An antibody Fv against the BRCT domain of a DNA ligase

The surface covered by this antibody Fv lay on the BRCT domain of Coprothermobacter proteolyticus DNA ligase. It combined a polar, charged loop, a glycine-containing loop leading into a strand, and a hydrophobic patch shared between strands and a helix.

Target sequence: SIEGPLKGLTFVFTGTLTSMSRGDAAKLVQSLGGKVASSVSKNVDYVVVGEDPGSKLDKAQKLGLTIIDEEAFLKMVKREHNG

Starting design: VH: EVQLVQSGAEVKKPGESLKISCKGSGYGDFLGNIGWVRQMPGKGLEWMGIIFTVNSDTRYSPSFQGQVTISADKSITTAYLQWSSLKASDTAMYYCARPGRGPTYDYWGQGTLVTVSS VL: DIVMTQTPLSSPVTLGQPASISCRSSQSLVDSDGYTFLSWLQQRPGQPPRLLIYDVSNRASGVPDRFSGSGAGTDFTLKISRVEAEDVGVYYCMQTLQFPYTFGGGTKVEIK

Predicted starting complex, target first:
């Protein structure tokens, strides 16, 4: 695993991001030490919601997981990356 | 630091309306999911409900359904708890809380004391 | 609704001695993926609640190792191996398996 400010954190993306592809977002998270999952589970720390999200949003809400929008995600990674 | 900062203490009369706030600050300026918890004087904790701020979907404990309104304004990272008509029995400390890692409540506001008396 | 029952209601303890708090849920707190949604909170006098233990046994950041959690299914225990003056307060178990989320009634730990 990679050391970094997101170490120990697992992200799931749903919907379309406006600033980058989901593949690029996944690479960014991984470069900061985080993990990206393809499905929603209790192990997920952040569900990042873009435009037109699918069923992952519904599951995240039912599990009470932390759901953030793209703007919040970008602030998080910009601060960790720049800092 | 990630912090939830609540509005100040309130002294109100029965029948008055009230809206108290919970603002996210610090690195965690996003709200995410905000829960509200009541603690009546000398009593335990009671979960009131939660709002998913991404789409304003709100879930209430059956005991509080129809008694309060939970809302949020994502643009200013603030959640709200609101009464249209306060009762003396609403006298309590009210906390907001949100998850940090998974569904656990890692972050708690400092509390807002609401006193309702004639 | 999942009912959470805590015992004892009050636990007076001599400084340096252990304390043990029990929490029982009315149904299993294990989800379909095998995770258990049980947390413990500490509320010191005049302060908001603080997360102490998550997922039954994992200490939150900054929580001393004298606190330990254990249990499975419906029966859970919080132990303080050597009670210190700063541990005075009320301890709550909480389930987050399903809405409405529910708390135990609380256990007051105090120095005798």
């Amino acid at each position: 695993s990679i050391e970094g400010p997101l170490k120990g954190l697992t992200f799931v993306f749903t919907g379309t991001l406006t600033s980058m592809s989901r593949g690029d977002a996944a690479k960014l998270v991984q470069s900061l030490g985080g993990k990206v999952a393809s499905s929603v589970s209790k192990n997920v720390d952040y569900v990042v919601v873009g435009e037109d999200p699918g069923s992952k949003l519904d599951k995240a809400q039912k599990l009470g997981l932390t759901i953030i929008d793209e703007e919040a995600f970008l602030k998080m990674v910009k601060r960790e990356h720049n800092g | 630091e990630v912090q939830l900062v609540q509005s100040g203490a309130e002294v109100k009369k029965p029948g008055e309306s009230l809206k108290i706030s919970c603002k996210g600050s610090g690195y965690g300026d996003f709200l995410g999911n905000i829960g509200w918890v009541r603690q009546m004087p000398g009593k335990g904790l009671e979960w009131m409900g939660i709002i998913f701020t991404v789409n304003s979907d709100t879930r209430y404990s059956p005991s509080f359904q129809g008694q309060v309104t939970i809302s949020a304004d994502k643009s200013i990272t603030t959640a709200y708890l609101q009464w249209s008509s306060l009762k003396a029995s609403d006298t309590a400390m009210y906390y907001c809380a949100r998850p940090g890692r998974g569904p656990t409540y890692d972050y708690w506001g400092q509390g807002t004391l609401v006193t309702v008396s004639s | 609704d999942i009912v959470m029952t805590q015992t004892p209601l009050s636990s007076p303890v001599t400084l340096g001695q252990p304390a043990s708090i029990s929490c029982r849920s009315s149904q299993s707190l294990v989800d379909s993926d095998g995770y258990t949604f049980l947390s413990w909170l500490q509320q010191r006098p005049g302060q908001p609640p603080r997360l102490l233990i998550y997922d039954v046994s994992n200490r939150a950041s900054g929580v001393p190792d004298r606190f330990s959690g254990s249990g499975a299914g419906t029966d859970f225990t919080l132990k303080i191996s050597r009670v210190e003056a700063e541990d005075v307060g009320v301890y709550y178990c909480m389930q987050t398996l399903q809405f409405p989320y529910t708390f135990g009634g609380g256990t007051k730990v105090e120095i005798k």

All structures and effects on binding came from a structure prediction model and are presumably sensible estimates, but none was measured. Binder residues carry H: or L: for the heavy or light chain, target residues have no prefix, and numbering is sequential along each chain.

At the start, H:Y27 and H:F30 lay against the region around M76, H:F52 and H:N55 met Q61, and H:K74 formed a salt bridge with D69. The light chain gathered around K42 and N43. Each variant was made from, and compared with, the best design so far, called the reference.

H:P103T was computed to be favorable. The proline in CDR-H3 had only grazed K42, L63 and G64, whereas threonine settled against G64. Glycine leaves the target backbone accessible, and replacing the rigid proline ring may have let the binder loop fit it more closely. This variant became the reference.

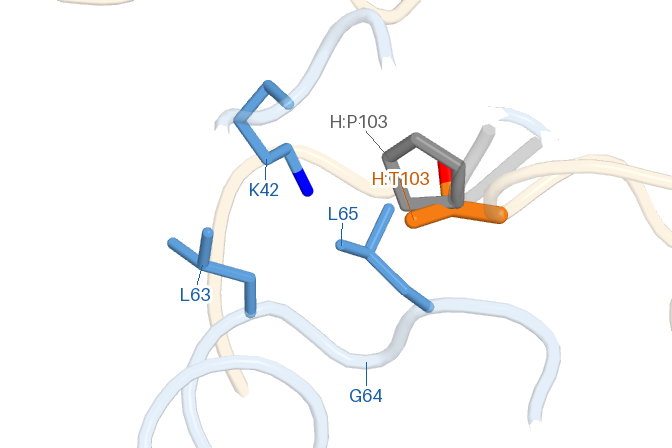
H:P103T beside K42, L63, G64 and L65, with the old side chain in gray, the new one in orange and target residues in blue. The close-ups each come from a single predicted structure, whose polar contacts are dashed; a bond that most other predictions lack is treated as absent in the text.

L:F37R scored below the reference and was dropped. Both side chains at this CDR-L1 position rested on K42, but arginine brought a positive charge next to the lysine, a plausible source of the penalty. A new salt bridge elsewhere, from H:D29 to R79, did not make up for it.

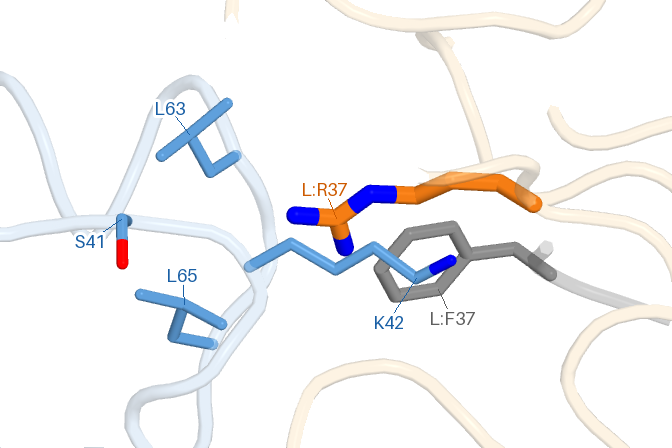
L:F37R with target residues S41, K42, L63 and L65.

H:R59Q + L:F99S was much less likely to bind, by the model, and was discarded. H:R59 in CDR-H2 had brushed Q61, while L:F99 in CDR-L3 had covered G64. The variant could not be placed reliably on the target, so its contacts were unknown. Losing the aromatic cover may have mattered, but the two changes could not be separated.

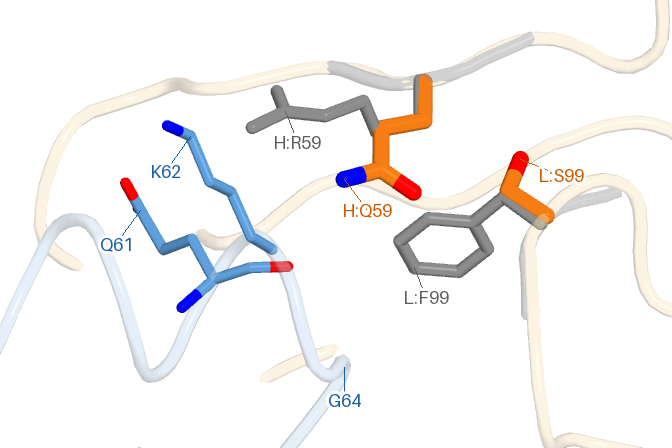
H:R59Q + L:F99S laid onto the earlier design's pose, near target residues Q61, K62 and G64.

For H:T103L + L:D33T, the predicted effect was strongly negative. Leucine reached L65 as well as G64, and CDR-L1 position 33 traded glancing contact with S41 and K42 for packing against N43. The H:P99 backbone gained a hydrogen bond to T66, while L:Y35 lost its packing on N43. Crowding by leucine or loss of a negative charge near K42 might have contributed, though the contacts gave no clear explanation. Neither change was kept.

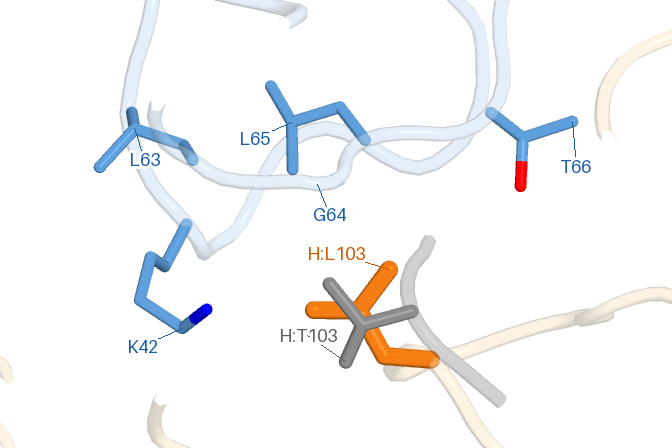
H:T103L with target residues K42 and L63 through T66.

L:Y35S scored about level with the reference, which stayed in place. Serine preserved the hydrogen bond from this CDR-L1 position to N43 but gave up the ring's packing. Elsewhere, H:Y27 gained contact with R79 and H:D29 paired with K75. Either a hydroxyl sufficed here or those gains offset the loss.

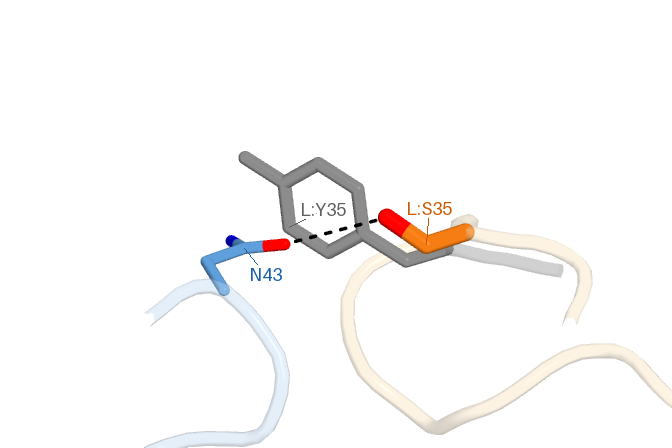
L:Y35S beside target residue N43.

H:R101V + L:L97Q was computed to be highly unfavorable and was set aside. H:R101 in CDR-H3 had hydrogen-bonded to the G8 backbone, and the backbone of L:L97 in CDR-L3 to K42. No dependable arrangement of the complex emerged afterward. Valine has neither the reach nor the side-chain donors of arginine, which suggested one cause, although the glutamine could also have been responsible.

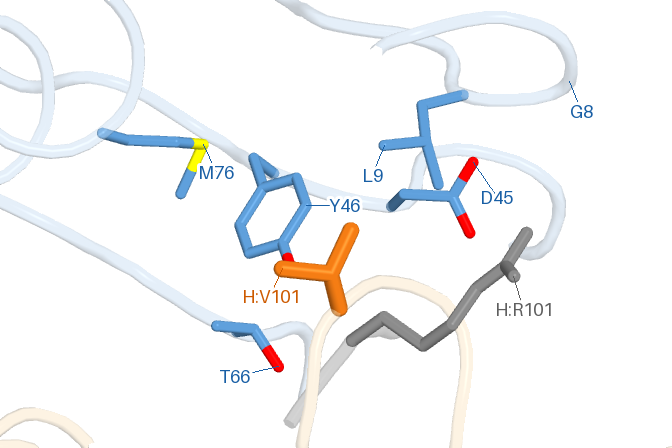
H:R101V laid onto the earlier design's pose, near target residues G8, L9, D45 and Y46.

L:Y101T scored far below the reference and was not retained. This CDR-L3 tyrosine had made only marginal contact with L63 and G64, yet with threonine the model found no convincing binding position. Such light contacts did not explain the loss. The large side chain may instead have supported the binder's loops where the two chains meet.

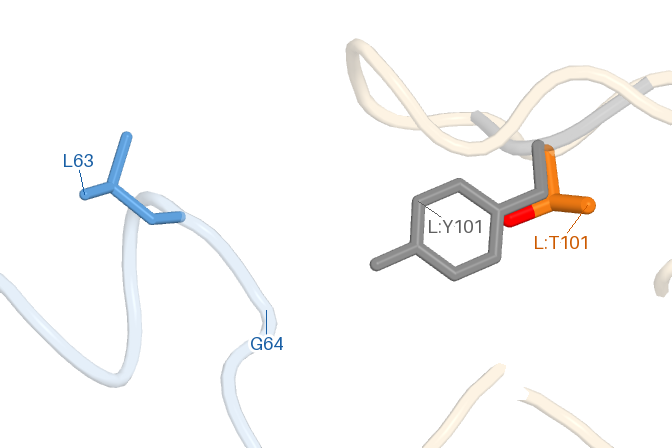
L:Y101T laid onto the earlier design's pose, near target residues L63 and G64.

The predicted effect of L:F37T was positive, and the change was carried forward. Threonine lay against K42, as phenylalanine had, so the contact partner alone did not account for the gain. Taken with the arginine variant, the result suggested that a compact, uncharged side chain suited the space beside this lysine better than a bulky or positive one.

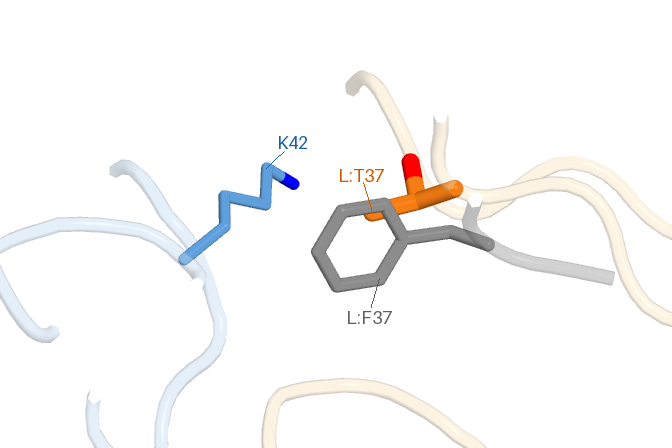
L:F37T beside target residue K42.

With L:F99T, the design was less likely to bind, by the model. The phenylalanine had rested on G64, whereas threonine held no lasting contact with the target. H:R59 gained a hydrogen bond to the Q61 backbone and H:T103 gained packing against K42, without recovering the loss. A broad ring probably covered the glycine in a way a short side chain could not, and phenylalanine stayed.

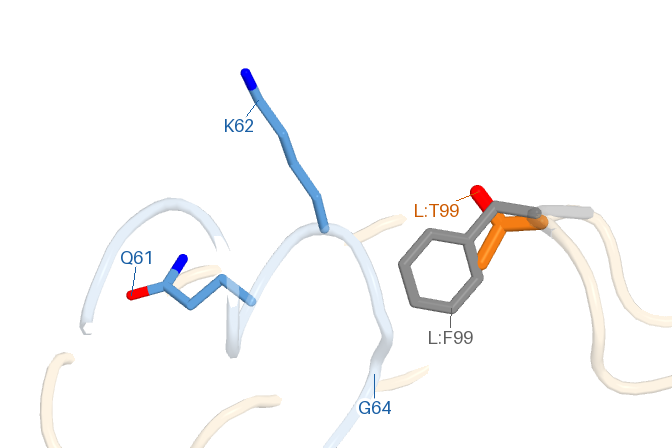
L:F99T with target residues Q61, K62 and G64.

L:L97M + L:Y101L scored above the reference and replaced it. Methionine kept the backbone hydrogen bond to K42, while leucine at 101 made no persistent target contact in place of the tyrosine's faint ones. H:R101 gained packing against Y46. The benefit may therefore have been indirect and could not be assigned to either change. Leucine perhaps supplied hydrophobic support that threonine at 101 had lacked.

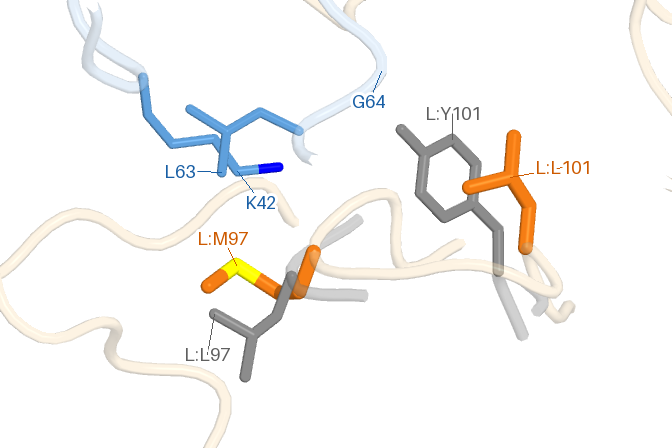
L:L97M + L:Y101L with target residues K42, L63 and G64.

H:N55S was computed to be roughly neutral and was not adopted. Serine maintained the hydrogen bond from CDR-H2 to Q61, H:D57 added another to that glutamine, and H:V54 gained contact with V49. Either small polar side chain appeared adequate, and the added contacts brought no clear advantage.

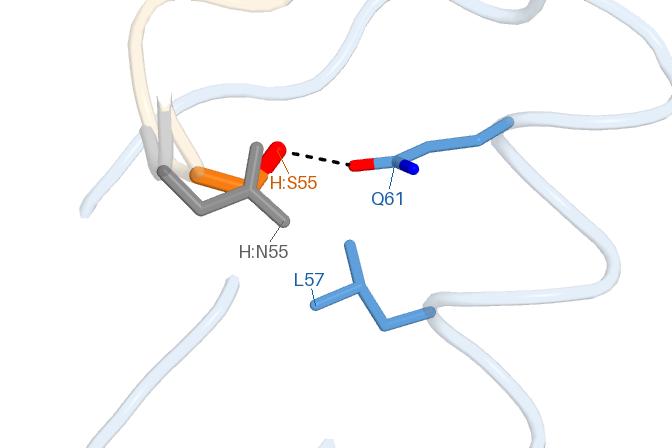
H:N55S with target residues L57 and Q61.

H:T103P + L:T37F, which restored two starting residues, had a large negative predicted effect. The threonines had contacted G64 and L65 from the heavy chain and K42 from the light chain, but both replacements lay against L63. H:Y27 gained contacts with E80, and H:F30 with Y46. However, H:V54 left I68, and the hydrogen bonds from H:N55 to Q61 and the H:G100 backbone to Y46 disappeared. This pattern suggested a shift across the interface, and both threonines were retained.

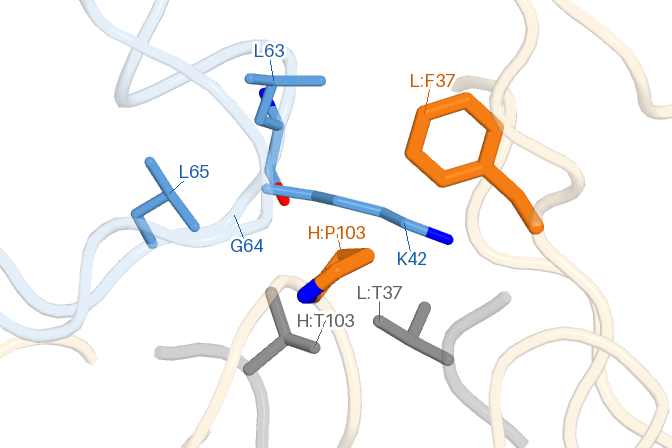
H:T103P + L:T37F with target residues K42, L63, G64 and L65.

H:F30L left the design about as likely to bind, by the model, and the reference stood. The CDR-H1 phenylalanine had covered I68, A72 and M76, while leucine made no consistent target contact. The contacts did not explain this tolerance, though the hydrophobic patch may have contributed less than its appearance implied.

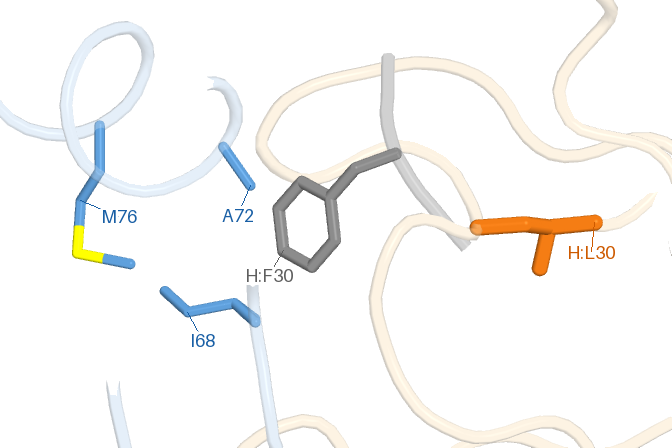
H:F30L with target residues I68, A72 and M76.

The predicted effect of H:N33S was negligible, so asparagine remained. Both side chains hydrogen-bonded from CDR-H1 to the backbone of L65 and I67. Elsewhere, the H:P99 backbone bonded to T66, L:D33 formed a salt bridge with K59, and L:F99 reached K62. Against that, H:G100 lost its bond to Y46 and H:R101 its packing on D45 and Y46. The gains and losses may have canceled.

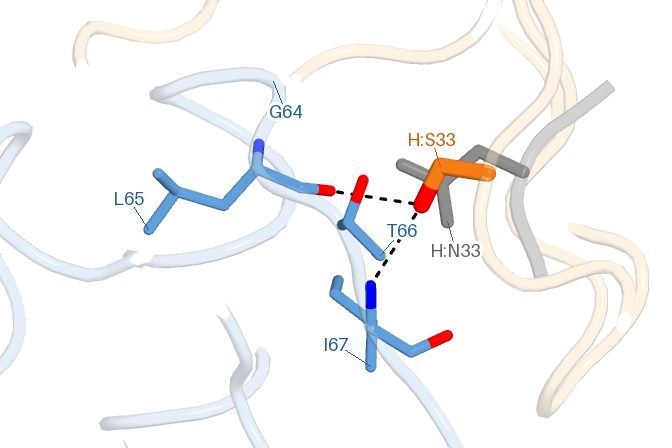
H:N33S with target residues G64 through I67.

H:R101I + L:Y35N was computed to be strongly unfavorable and was rejected. Arginine had bonded to the G8 backbone, lain against L9, D45 and Y46, and formed a salt bridge with D45. Isoleucine scarcely reached D45, and the neighboring backbone bonds from H:G100 to Y46 and H:G102 to D45 were lost. L:N35 kept contact with K42 but not N43. Since serine had earlier been tolerated at that light-chain position, losing the arginine seemed the likelier cause, although it was never changed alone.

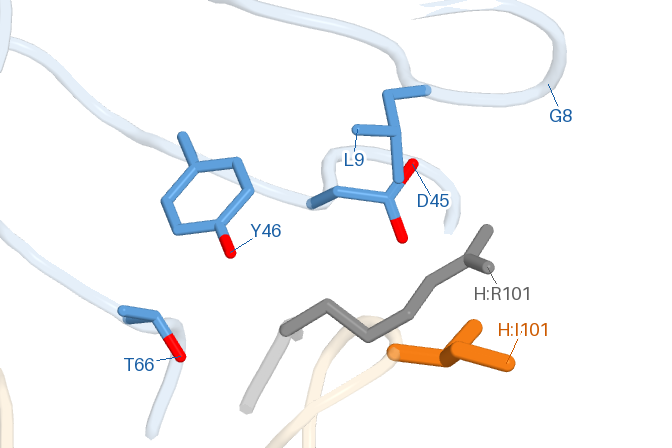
H:R101I with target residues G8, L9, D45, Y46 and T66.

The best design overall carried H:P103T + L:F37T + L:L97M + L:Y101L. It scored far above the starting design, and its interface was predicted with confidence.

Final design: VH: EVQLVQSGAEVKKPGESLKISCKGSGYGDFLGNIGWVRQMPGKGLEWMGIIFTVNSDTRYSPSFQGQVTISADKSITTAYLQWSSLKASDTAMYYCARPGRGTTYDYWGQGTLVTVSS VL: DIVMTQTPLSSPVTLGQPASISCRSSQSLVDSDGYTTLSWLQQRPGQPPRLLIYDVSNRASGVPDRFSGSGAGTDFTLKISRVEAEDVGVYYCMQTMQFPLTFGGGTKVEIK

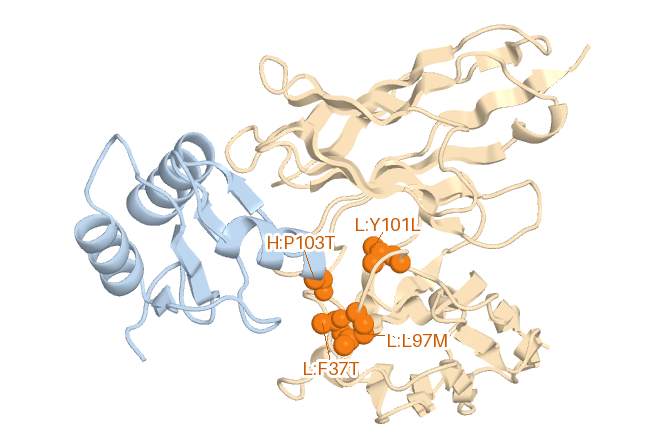
The final complex, with the target in pale blue, the binder in pale orange and side chains that differ from the start as orange spheres.

The predictions favored a CDR-H3 that fitted the target closely, with backbone bonds from H:G100 and H:G102 to D45, Y46 and T66, threonine at H:103 against G64 and L65, and probably a long, positive arginine at H:101 beside D45. In the light chain they favored a small, uncharged residue at L:37 against K42, an aromatic ring at L:99 over G64, and methionine at L:97 together with leucine at L:101. Serine served about equally well at H:33, H:55 and L:35, where it preserved hydrogen bonds, and H:30 tolerated leucine. The choices to avoid, by the model, were proline at H:103, arginine at L:37, short polar side chains at L:99 or L:101 and, less certainly, branched hydrophobic residues in place of H:R101.